Designing a minibinder against a bacterial RNase H type-1 domain-containing protein

Target sequence: MVPILILDFRMIHFSEIQLKAIQNAIKLDGLSPSDKNILTEMIDVENSEDQMFSLYVDGAADLHSKTAGIGGVVYLNDQEVACFSEPLFDKTNNEAEYLSMVKGIKILVELKVSNVKIFADSELVVKQVLGLYKVKNNRMKKLCSQVLSELKQIDNWSLAHVRRENNMRADELSKIGMEKARSEK

Starting binder sequence: MPADLTSADLYVMSPEERREVSAVVKRAARKKYGLRLPDNAFDRLVASGQTAFVAELYREEMAAQ

Structure prediction before any mutation:
């Protein structure tokens, strides 16, 4: 395959049969998370504009007070349909980022969402989940495995880093969660 | 509305029934998942086919009374 022809995929409209075949290939156990993400983005799983789900998540932590929070928001066609904010205790920023992703993906599973774009403002966590960065810390390995396990329940997903200024709703919700943690102490 | 609400029932409710079911579902989502559903979320979730989520939450909340 010629790498330049990857640009042609952005201009190609796939048939129903072709989309089905690629979607089935994405479900194969031997496919890396990075390859799955690329193929999912390439085939534009949003062929129906009536059911575009997205999830934005964020975690916040204050190690001095030992409080933290997670937040997330689910959009359907750019309209908020659900959000959460929860307190945490004795968690680092990275742990809170991972736990926000776990909670958000569990909600997607409960919603029976089969196609979703997932966004987080932690480049490290995103790259660790996609298998682009090694995870050496045992606590982070467990959380990363948990995220991947939950993602297996969703037919078509993608995960991308988003800058903080484009993650403001989730950031706000995570801080509301952390404020609840302070109130509960 | 009956405590055994089905996904199909969600498509044939009166406006009064929709308000009642929506209020129950919003309360249940907050209790079970810590989820806040904005006012228009019920109709959007039903229209998008997320009816199993809505019906199951309603049934569980009604059973817990």
């Amino acid at each position: 395959m010629v790498p330049i022809l990857i640009l042609d995929f952005r201009m190609i409209h796939f048939s129903e049969i072709q989309l089905k075949a690629i979607q089935n290939a994405i479900k194969l156990d031997g496919l890396s998370p990075s390859d799955k993400n690329i193929l999912t983005e390439m085939i534009d799983v949003e062929n129906s504009e009536d059911q575009m789900f997205s999830l934005y998540v964020d975690g916040a932590a204050d190690l001095h007070s030992k409080t933290a929070g997670i937040g997330g928001v689910v959009y359907l066609n750019d309209q908020e349909v659900a959000c959460f904010s929860e307190p945490l205790f004795d968690k680092t920023n990275n742990e809170a980022e991972y736990l926000s992703m776990v909670k958000g993906i569990k909600i997607l599973v409960e919603l029976k969402v089969s196609n979703v774009k997932i966004f987080a403002d932690s480049e490290l966590v995103v790259k660790q989940v996609l298998g682009l960065y090694k995870v050496k810390n045992n606590r982070m390995k467990k959380l990363c495995s948990q995220v991947l396990s939950e993602l297996k329940q969703i037919d078509n997903w993608s995960l991308a880093h988003v800058r903080r200024e484009n993650n403001m709703r989730a950031d706000e919700l995570s801080k509301i969660g952390m404020e609840k943690a302070r109130s509960e102490k | 509305m009956p405590a055994d609400l089905t996904s199909a029932d969600l498509y044939v409710m009166s406006p009064e029934e929709r308000r009642e079911v929506s209020a129950v579902v919003k309360r249940a989502a907050r209790k079970k998942y810590g989820l806040r559903l904005p006012d228009n979320a019920f109709d959007r979730l039903v229209a998008s086919g997320q009816t199993a989520f809505v019906a199951e939450l309603y049934r569980e909340e009604m059973a817990a009374q």

The 65-residue binder starts on a strand and a neighboring helix of the target. Its Arg36 pairs backbone to backbone with target Cys83, while Pro38, Ala41, Arg44 and Leu45 gather around target Val81. Binder Tyr33, Leu35 and Phe53 cover the target helix at Ile107, Glu110 and Leu111. All structures and binding effects here are computed, and none has been checked by experiment.

Each variant carries substitutions in the binder and is compared with the working design, the best so far.

1. Problem: Binder Glu56, in helix 4, has no steady target contact. What does Glu56Arg do? Solution: Computed binding goes down, and the binder cannot be placed reliably. The contacts offer no explanation.

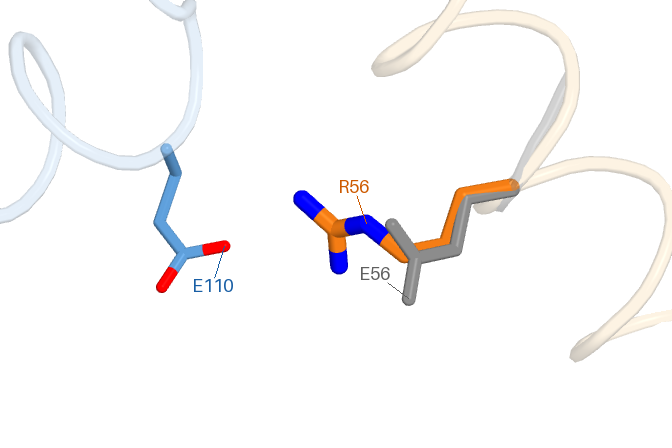
Glu56Arg overlaid on the earlier pose near target Glu110, with the old side chain gray, the new one orange and target residues blue. The close-ups each come from a single predicted structure, whose polar contacts are dashed; the discussion ignores those that don't recur across predictions.

2. Problem: Loop residue Leu35 rests against target Phe84 and Ile107. How does Leu35Val fare? Solution: It is computed to be unfavorable, with an uncertain pose. The shorter valine may fail to reach across this hydrophobic patch.

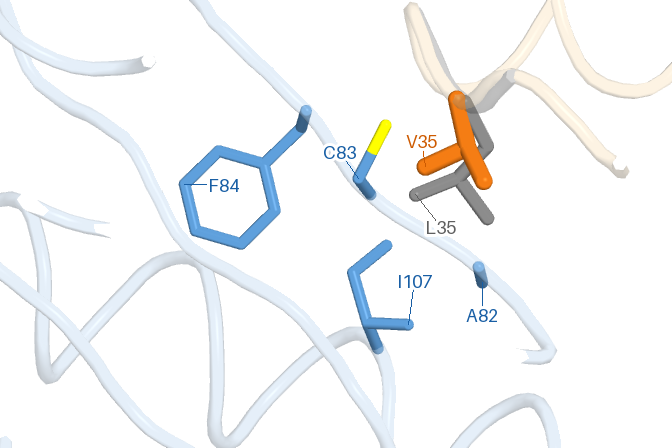
Leu35Val overlaid on the earlier pose, near target Phe84 and Ile107.

3. Problem: Arg44, in helix 3, lies against target Gln79 and Val81. What follows from Arg44Lys? Solution: Computed binding is about the same, and the starting design stays. Lysine keeps both contacts and hydrogen-bonds to Gln79, so one long, positive side chain seems to stand in for another.

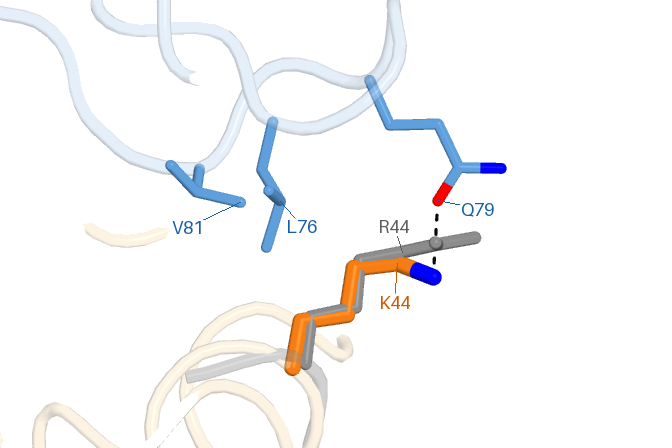
Arg44Lys beside target Leu76, Gln79 and Val81.

4. Problem: Loop residue Arg36 pairs with target Cys83, and Ala41 in helix 3 touches target Val81. What about Arg36Ile/Ala41Met? Solution: Computed binding goes down, and no dependable pose emerges. Methionine might crowd Val81, but either substitution could be responsible.

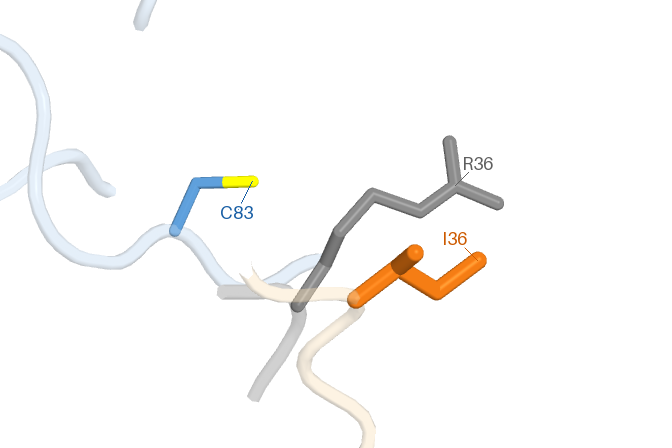
Arg36Ile overlaid on the earlier pose at target Cys83.

5. Problem: Binder Ser48, in helix 3, touches target Gln51, while Glu56 lacks a steady partner. What does Ser48Ala/Glu56Arg do? Solution: Computed binding goes up sharply, and this becomes the working design. The pose shifts: Ala48 meets target Gln51 and Leu76, while Arg56 forms a salt bridge with target Glu110 and hydrogen-bonds to its backbone. In helix 1, Ala8 gains target Lys36 and Thr40, and Tyr11 also gains Thr40, though binder Gln50 loses target Leu111. Since Glu56Arg alone is unfavorable, the less polar alanine may permit a pose in which arginine is useful. Ser48Ala is not tested alone.

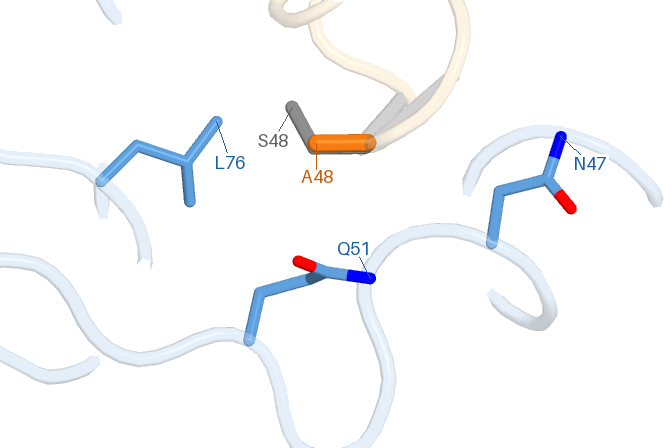
Ser48Ala near target Asn47, Gln51 and Leu76, with the old binder overlaid on the new pose.

6. Problem: Ala8 contacts target Lys36 and Thr40, and loop residue Gly49 grazes target Asp44 and Asn47. How does Ala8Leu/Gly49Asn compare? Solution: The pair is computed to be strongly unfavorable. Asn49 contacts target Ile43, Asp44 and Asn47, bonding to the Ile43 backbone, but Leu8 makes only faint contact. Binder Tyr11 loses its packing on Asp44 and its hydrogen bond to Asn47, suggesting that the added bulk displaces helix 1.

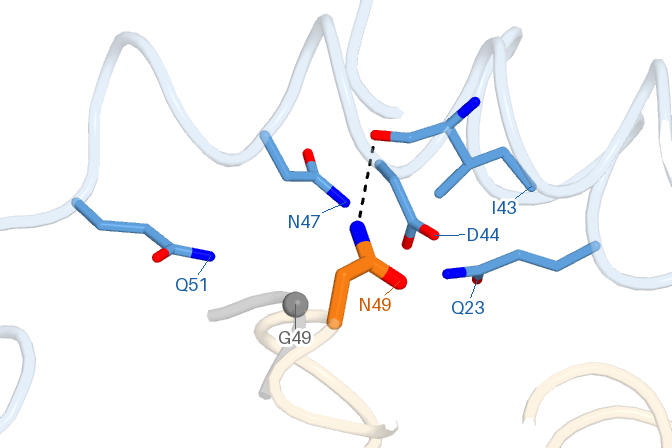
Gly49Asn among target Ile43, Asp44 and Asn47.

7. Problem: Ala8 sits on target Lys36 and Thr40, and Arg36 pairs with target Cys83 near the like-charged target Arg169. What comes of Ala8Ile/Arg36Lys? Solution: Computed binding goes down steeply. Lys36 preserves the pairing, while Ile8 meets target Asn37 and Thr40. Binder Tyr11 and Arg44 lose hydrogen bonds to target Asn47 and Gln79, respectively. Bulk at position 8 is again a plausible cause, though it is not isolated.

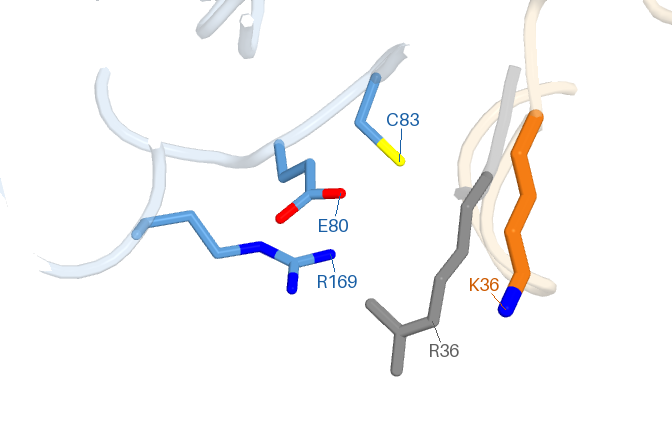
Arg36Lys near target Glu80, Cys83 and Arg169.

8. Problem: Val12, in helix 1, touches target Ile26 and Lys27, and Ala48 touches target Gln51 and Leu76. What does Val12Thr/Ala48His do? Solution: It is computed to be highly unfavorable, leaving the placement in doubt. Threonine adds polarity and histidine adds bulk, and either could spoil a close nonpolar contact.

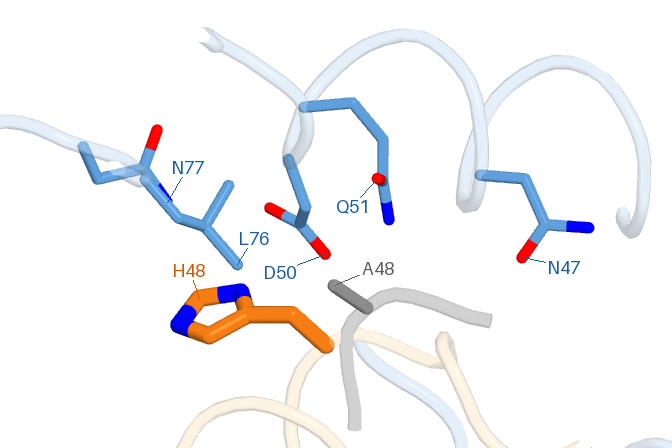
Ala48His near target Asn47, Gln51 and Leu76.

9. Problem: Arg36 pairs with target Cys83, and loop residue Gln50 leans on target Phe53. How does Arg36Pro/Gln50Ile fare? Solution: Computed binding goes far down, with no reliable pose. Proline lacks an amide hydrogen and restricts the backbone, so it could disrupt the pairing, although isoleucine may also contribute.

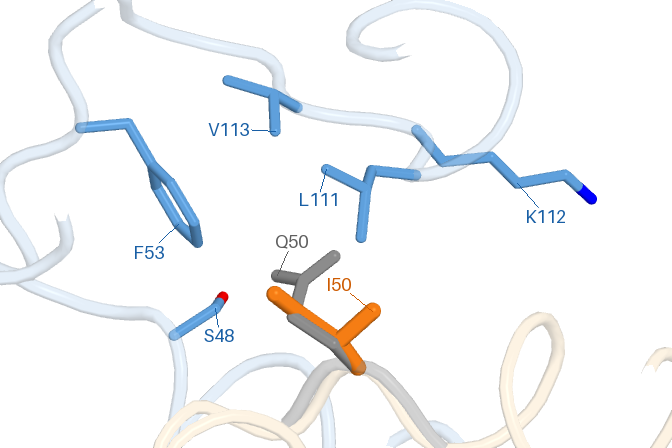
Gln50Ile overlaid on the earlier pose, near target Phe53, Leu111 and Lys112.

10. Problem: With Gln50 against target Phe53, what does Gln50Leu do alone? Solution: The substitution is computed to be strongly unfavorable. Leucine reaches both Phe53 and Leu111 of the target, yet binder Ala48 loses target Leu76, and Arg44 loses its bond to the target Gln79 backbone. The extra hydrophobic contact may come at the cost of helix 3's fit.

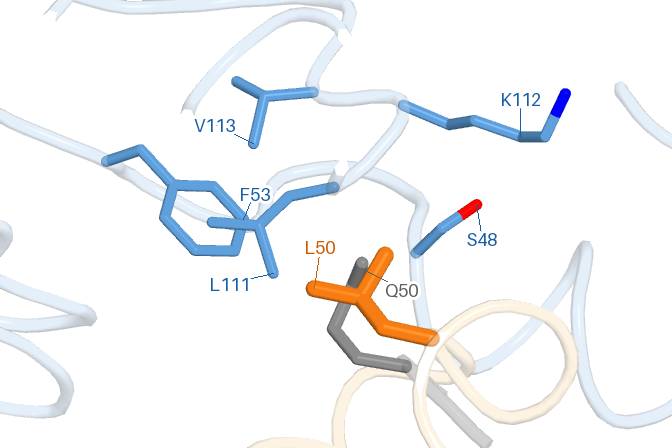
Gln50Leu beside target Phe53, Leu111 and Lys112.

11. Problem: Ser7, in helix 1, skims target Thr40 and Asp44, and Arg36 pairs with target Cys83 near target Arg169. What about Ser7Ala/Arg36Glu? Solution: Computed binding hardly moves, and the variant is not kept. Ala7 remains peripheral, and Glu36 retains the backbone pairing despite the charge reversal. The backbone at position 36 appears to matter more than the charge.

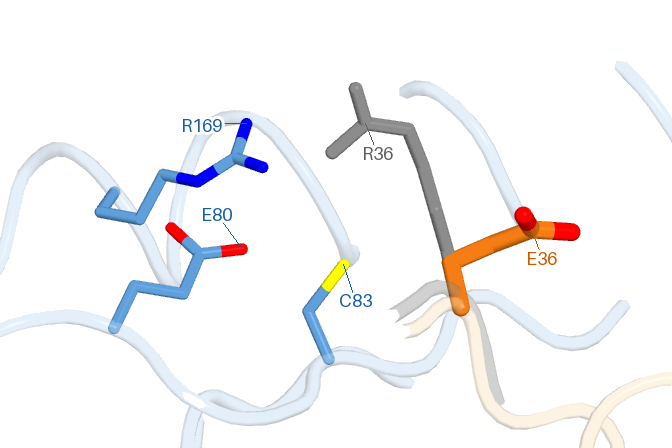
Arg36Glu near target Glu80, Cys83 and Arg169.

12. Problem: Leu45, in helix 3, contacts target Val81. What follows from Leu45Trp? Solution: Computed binding goes down a long way. Tryptophan spans target Phe53, Val81 and Leu111 and bonds to the Val81 backbone. However, Arg44's bond to the target Gln79 backbone and Ala48's contact with target Leu76 disappear, as though the large ring wedges helix 3 out of position.

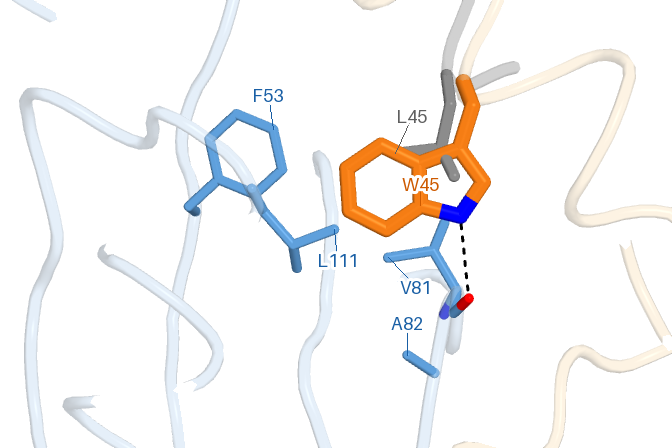
Leu45Trp among target Phe53, Val81 and Leu111.

13. Problem: Gly49 lies just within reach of target Asp44 and Asn47. How does Gly49Ile compare? Solution: It is computed to be very unfavorable, and the pose is unresolved. A branched side chain may lack room here or resist the backbone angles that glycine allows.

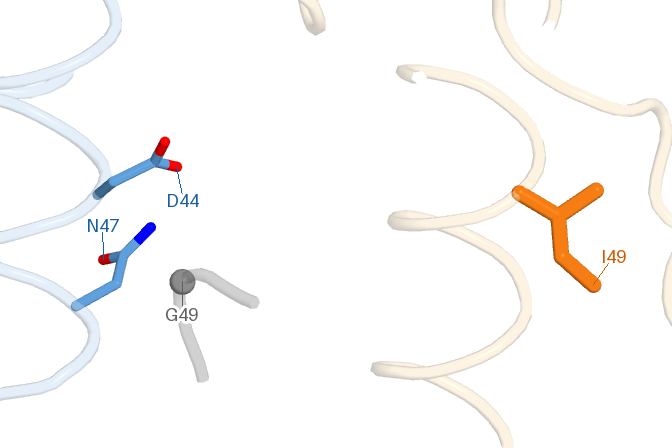
Gly49Ile overlaid on the earlier pose, near target Asp44 and Asn47.

14. Problem: What does Gly49Tyr do at the same light contact with target Asp44 and Asn47? Solution: Computed binding goes down sharply, without a trustworthy pose. Together with the isoleucine and asparagine variants, this suggests that the loop needs glycine's small size or flexibility.

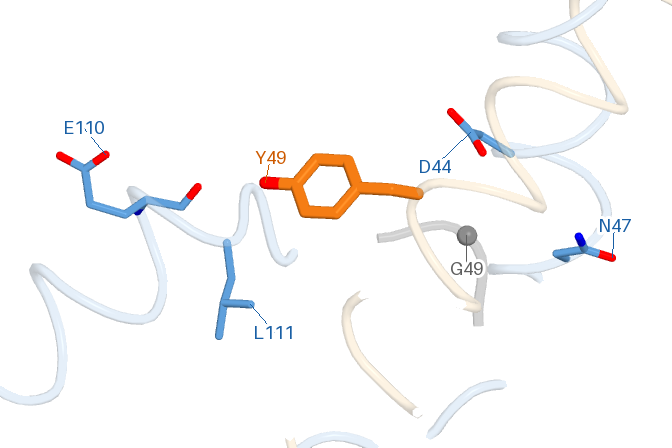
Gly49Tyr overlaid on the earlier pose, with target Asp44, Asn47, Glu110 and Leu111.

15. Problem: Gln50 rests on target Phe53. What comes of Gln50Lys? Solution: Computed binding goes up, and this variant becomes the working design. Lysine lies against target Phe53 and Leu111 and hydrogen-bonds to the target Lys112 backbone. Elsewhere, the Ala48 backbone gains a bond to target Ser48, and Pro38 loses target Glu80. Leucine reaches the same hydrophobic pair, so lysine's advantage probably lies in its unbranched chain and polar tip.

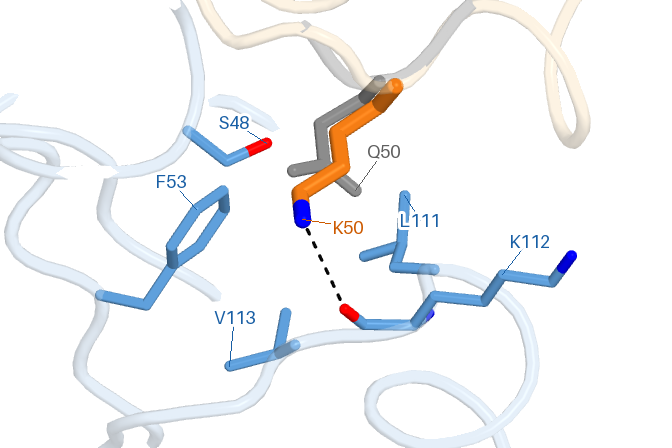
Gln50Lys beside target Phe53, Leu111 and Lys112.

16. Problem: Arg56 forms a salt bridge with target Glu110. How does Arg56His fare? Solution: The change is computed to be highly unfavorable, and the binder's position becomes uncertain. Histidine, shorter and mostly neutral, probably cannot maintain the bridge.

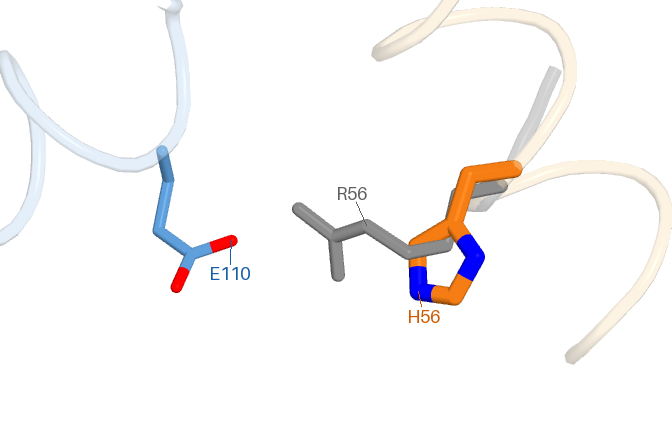
Arg56His near target Glu110.

17. Problem: Ser7 brushes target Thr40 and Asp44, while Arg44 contacts target Gln79 and Val81 and bonds to the target backbone at Leu76, Gln79 and Glu80. What does Ser7Lys/Arg44Met do? Solution: Computed binding stays roughly level, and the working design is retained. Lys7 forms salt bridges with target Glu41 and Asp44. Met44 lies against target Leu76, Gln79 and Val81 without arginine's hydrogen bonds. A gain may offset a loss, or both changes may matter little.

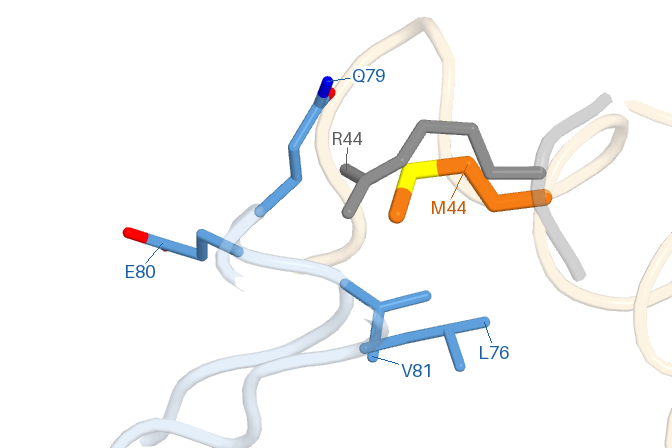
Arg44Met beside target Leu76, Gln79, Glu80 and Val81.

18. Problem: Tyr11 covers target Thr40, Ile43 and Asp44 and hydrogen-bonds to Asp44 and Asn47, while Ala52 in helix 4 scarcely reaches target Lys112. What about Tyr11Val/Ala52Trp? Solution: Computed binding goes down greatly. Trp52 settles against Lys112, but Val11 only grazes target Ile26 and Thr40, and Arg44 loses bonds to the target backbone at Leu76 and Gln79. Removing tyrosine's ring and hydroxyl is a likely cause, though the substitutions are not separated.

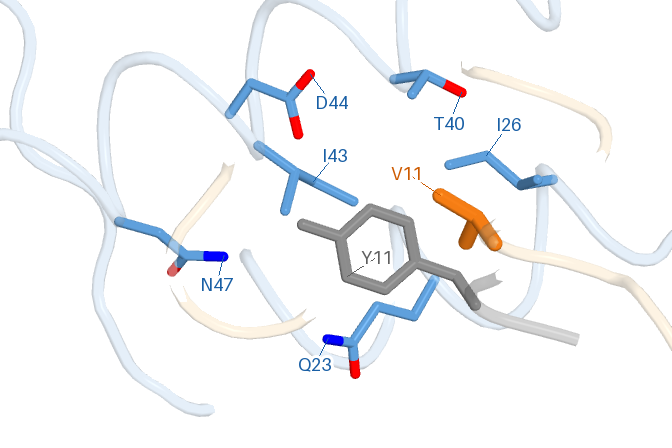
Tyr11Val near target Thr40, Ile43, Asp44 and Asn47.

The best design is variant 15, which carries Ser48Ala/Gln50Lys/Glu56Arg. Its computed binding is far above that of the start, and its interface is predicted with confidence.

Final binder sequence: MPADLTSADLYVMSPEERREVSAVVKRAARKKYGLRLPDNAFDRLVAAGKTAFVARLYREEMAAQ

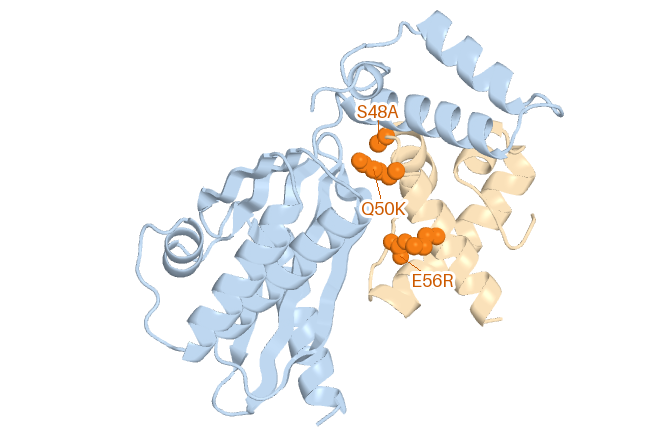
The final complex, with the target pale blue, the binder pale orange and the Ser48Ala/Gln50Lys/Glu56Arg side chains as orange spheres.

The predictions favor a binder that pairs its backbone at position 36 with target Cys83 and flanks that pairing with fitted nonpolar contacts: Leu35 on target Phe84 and Ile107, and Ala41 and Leu45 on target Val81. Binder Tyr33 and Phe53 cover the helix around target Glu110, though neither is varied. The favored additions are a small alanine at 48 together with a long, positive arginine at 56 facing Glu110, and a lysine at 50 that both packs and hydrogen-bonds. Paired substitutions also suggest keeping a small residue at 8, tyrosine at 11 and a nonpolar residue at 12.

Position 7, the charge at 36 and the choice of long side chain at 44 appear more forgiving. The predictions disfavor shortening Leu35 or Arg56, replacing Gly49 with a large residue, and placing tryptophan at 45 or a branched hydrophobic residue at 50. Extra local contacts tend not to raise computed binding when neighboring binder residues lose theirs.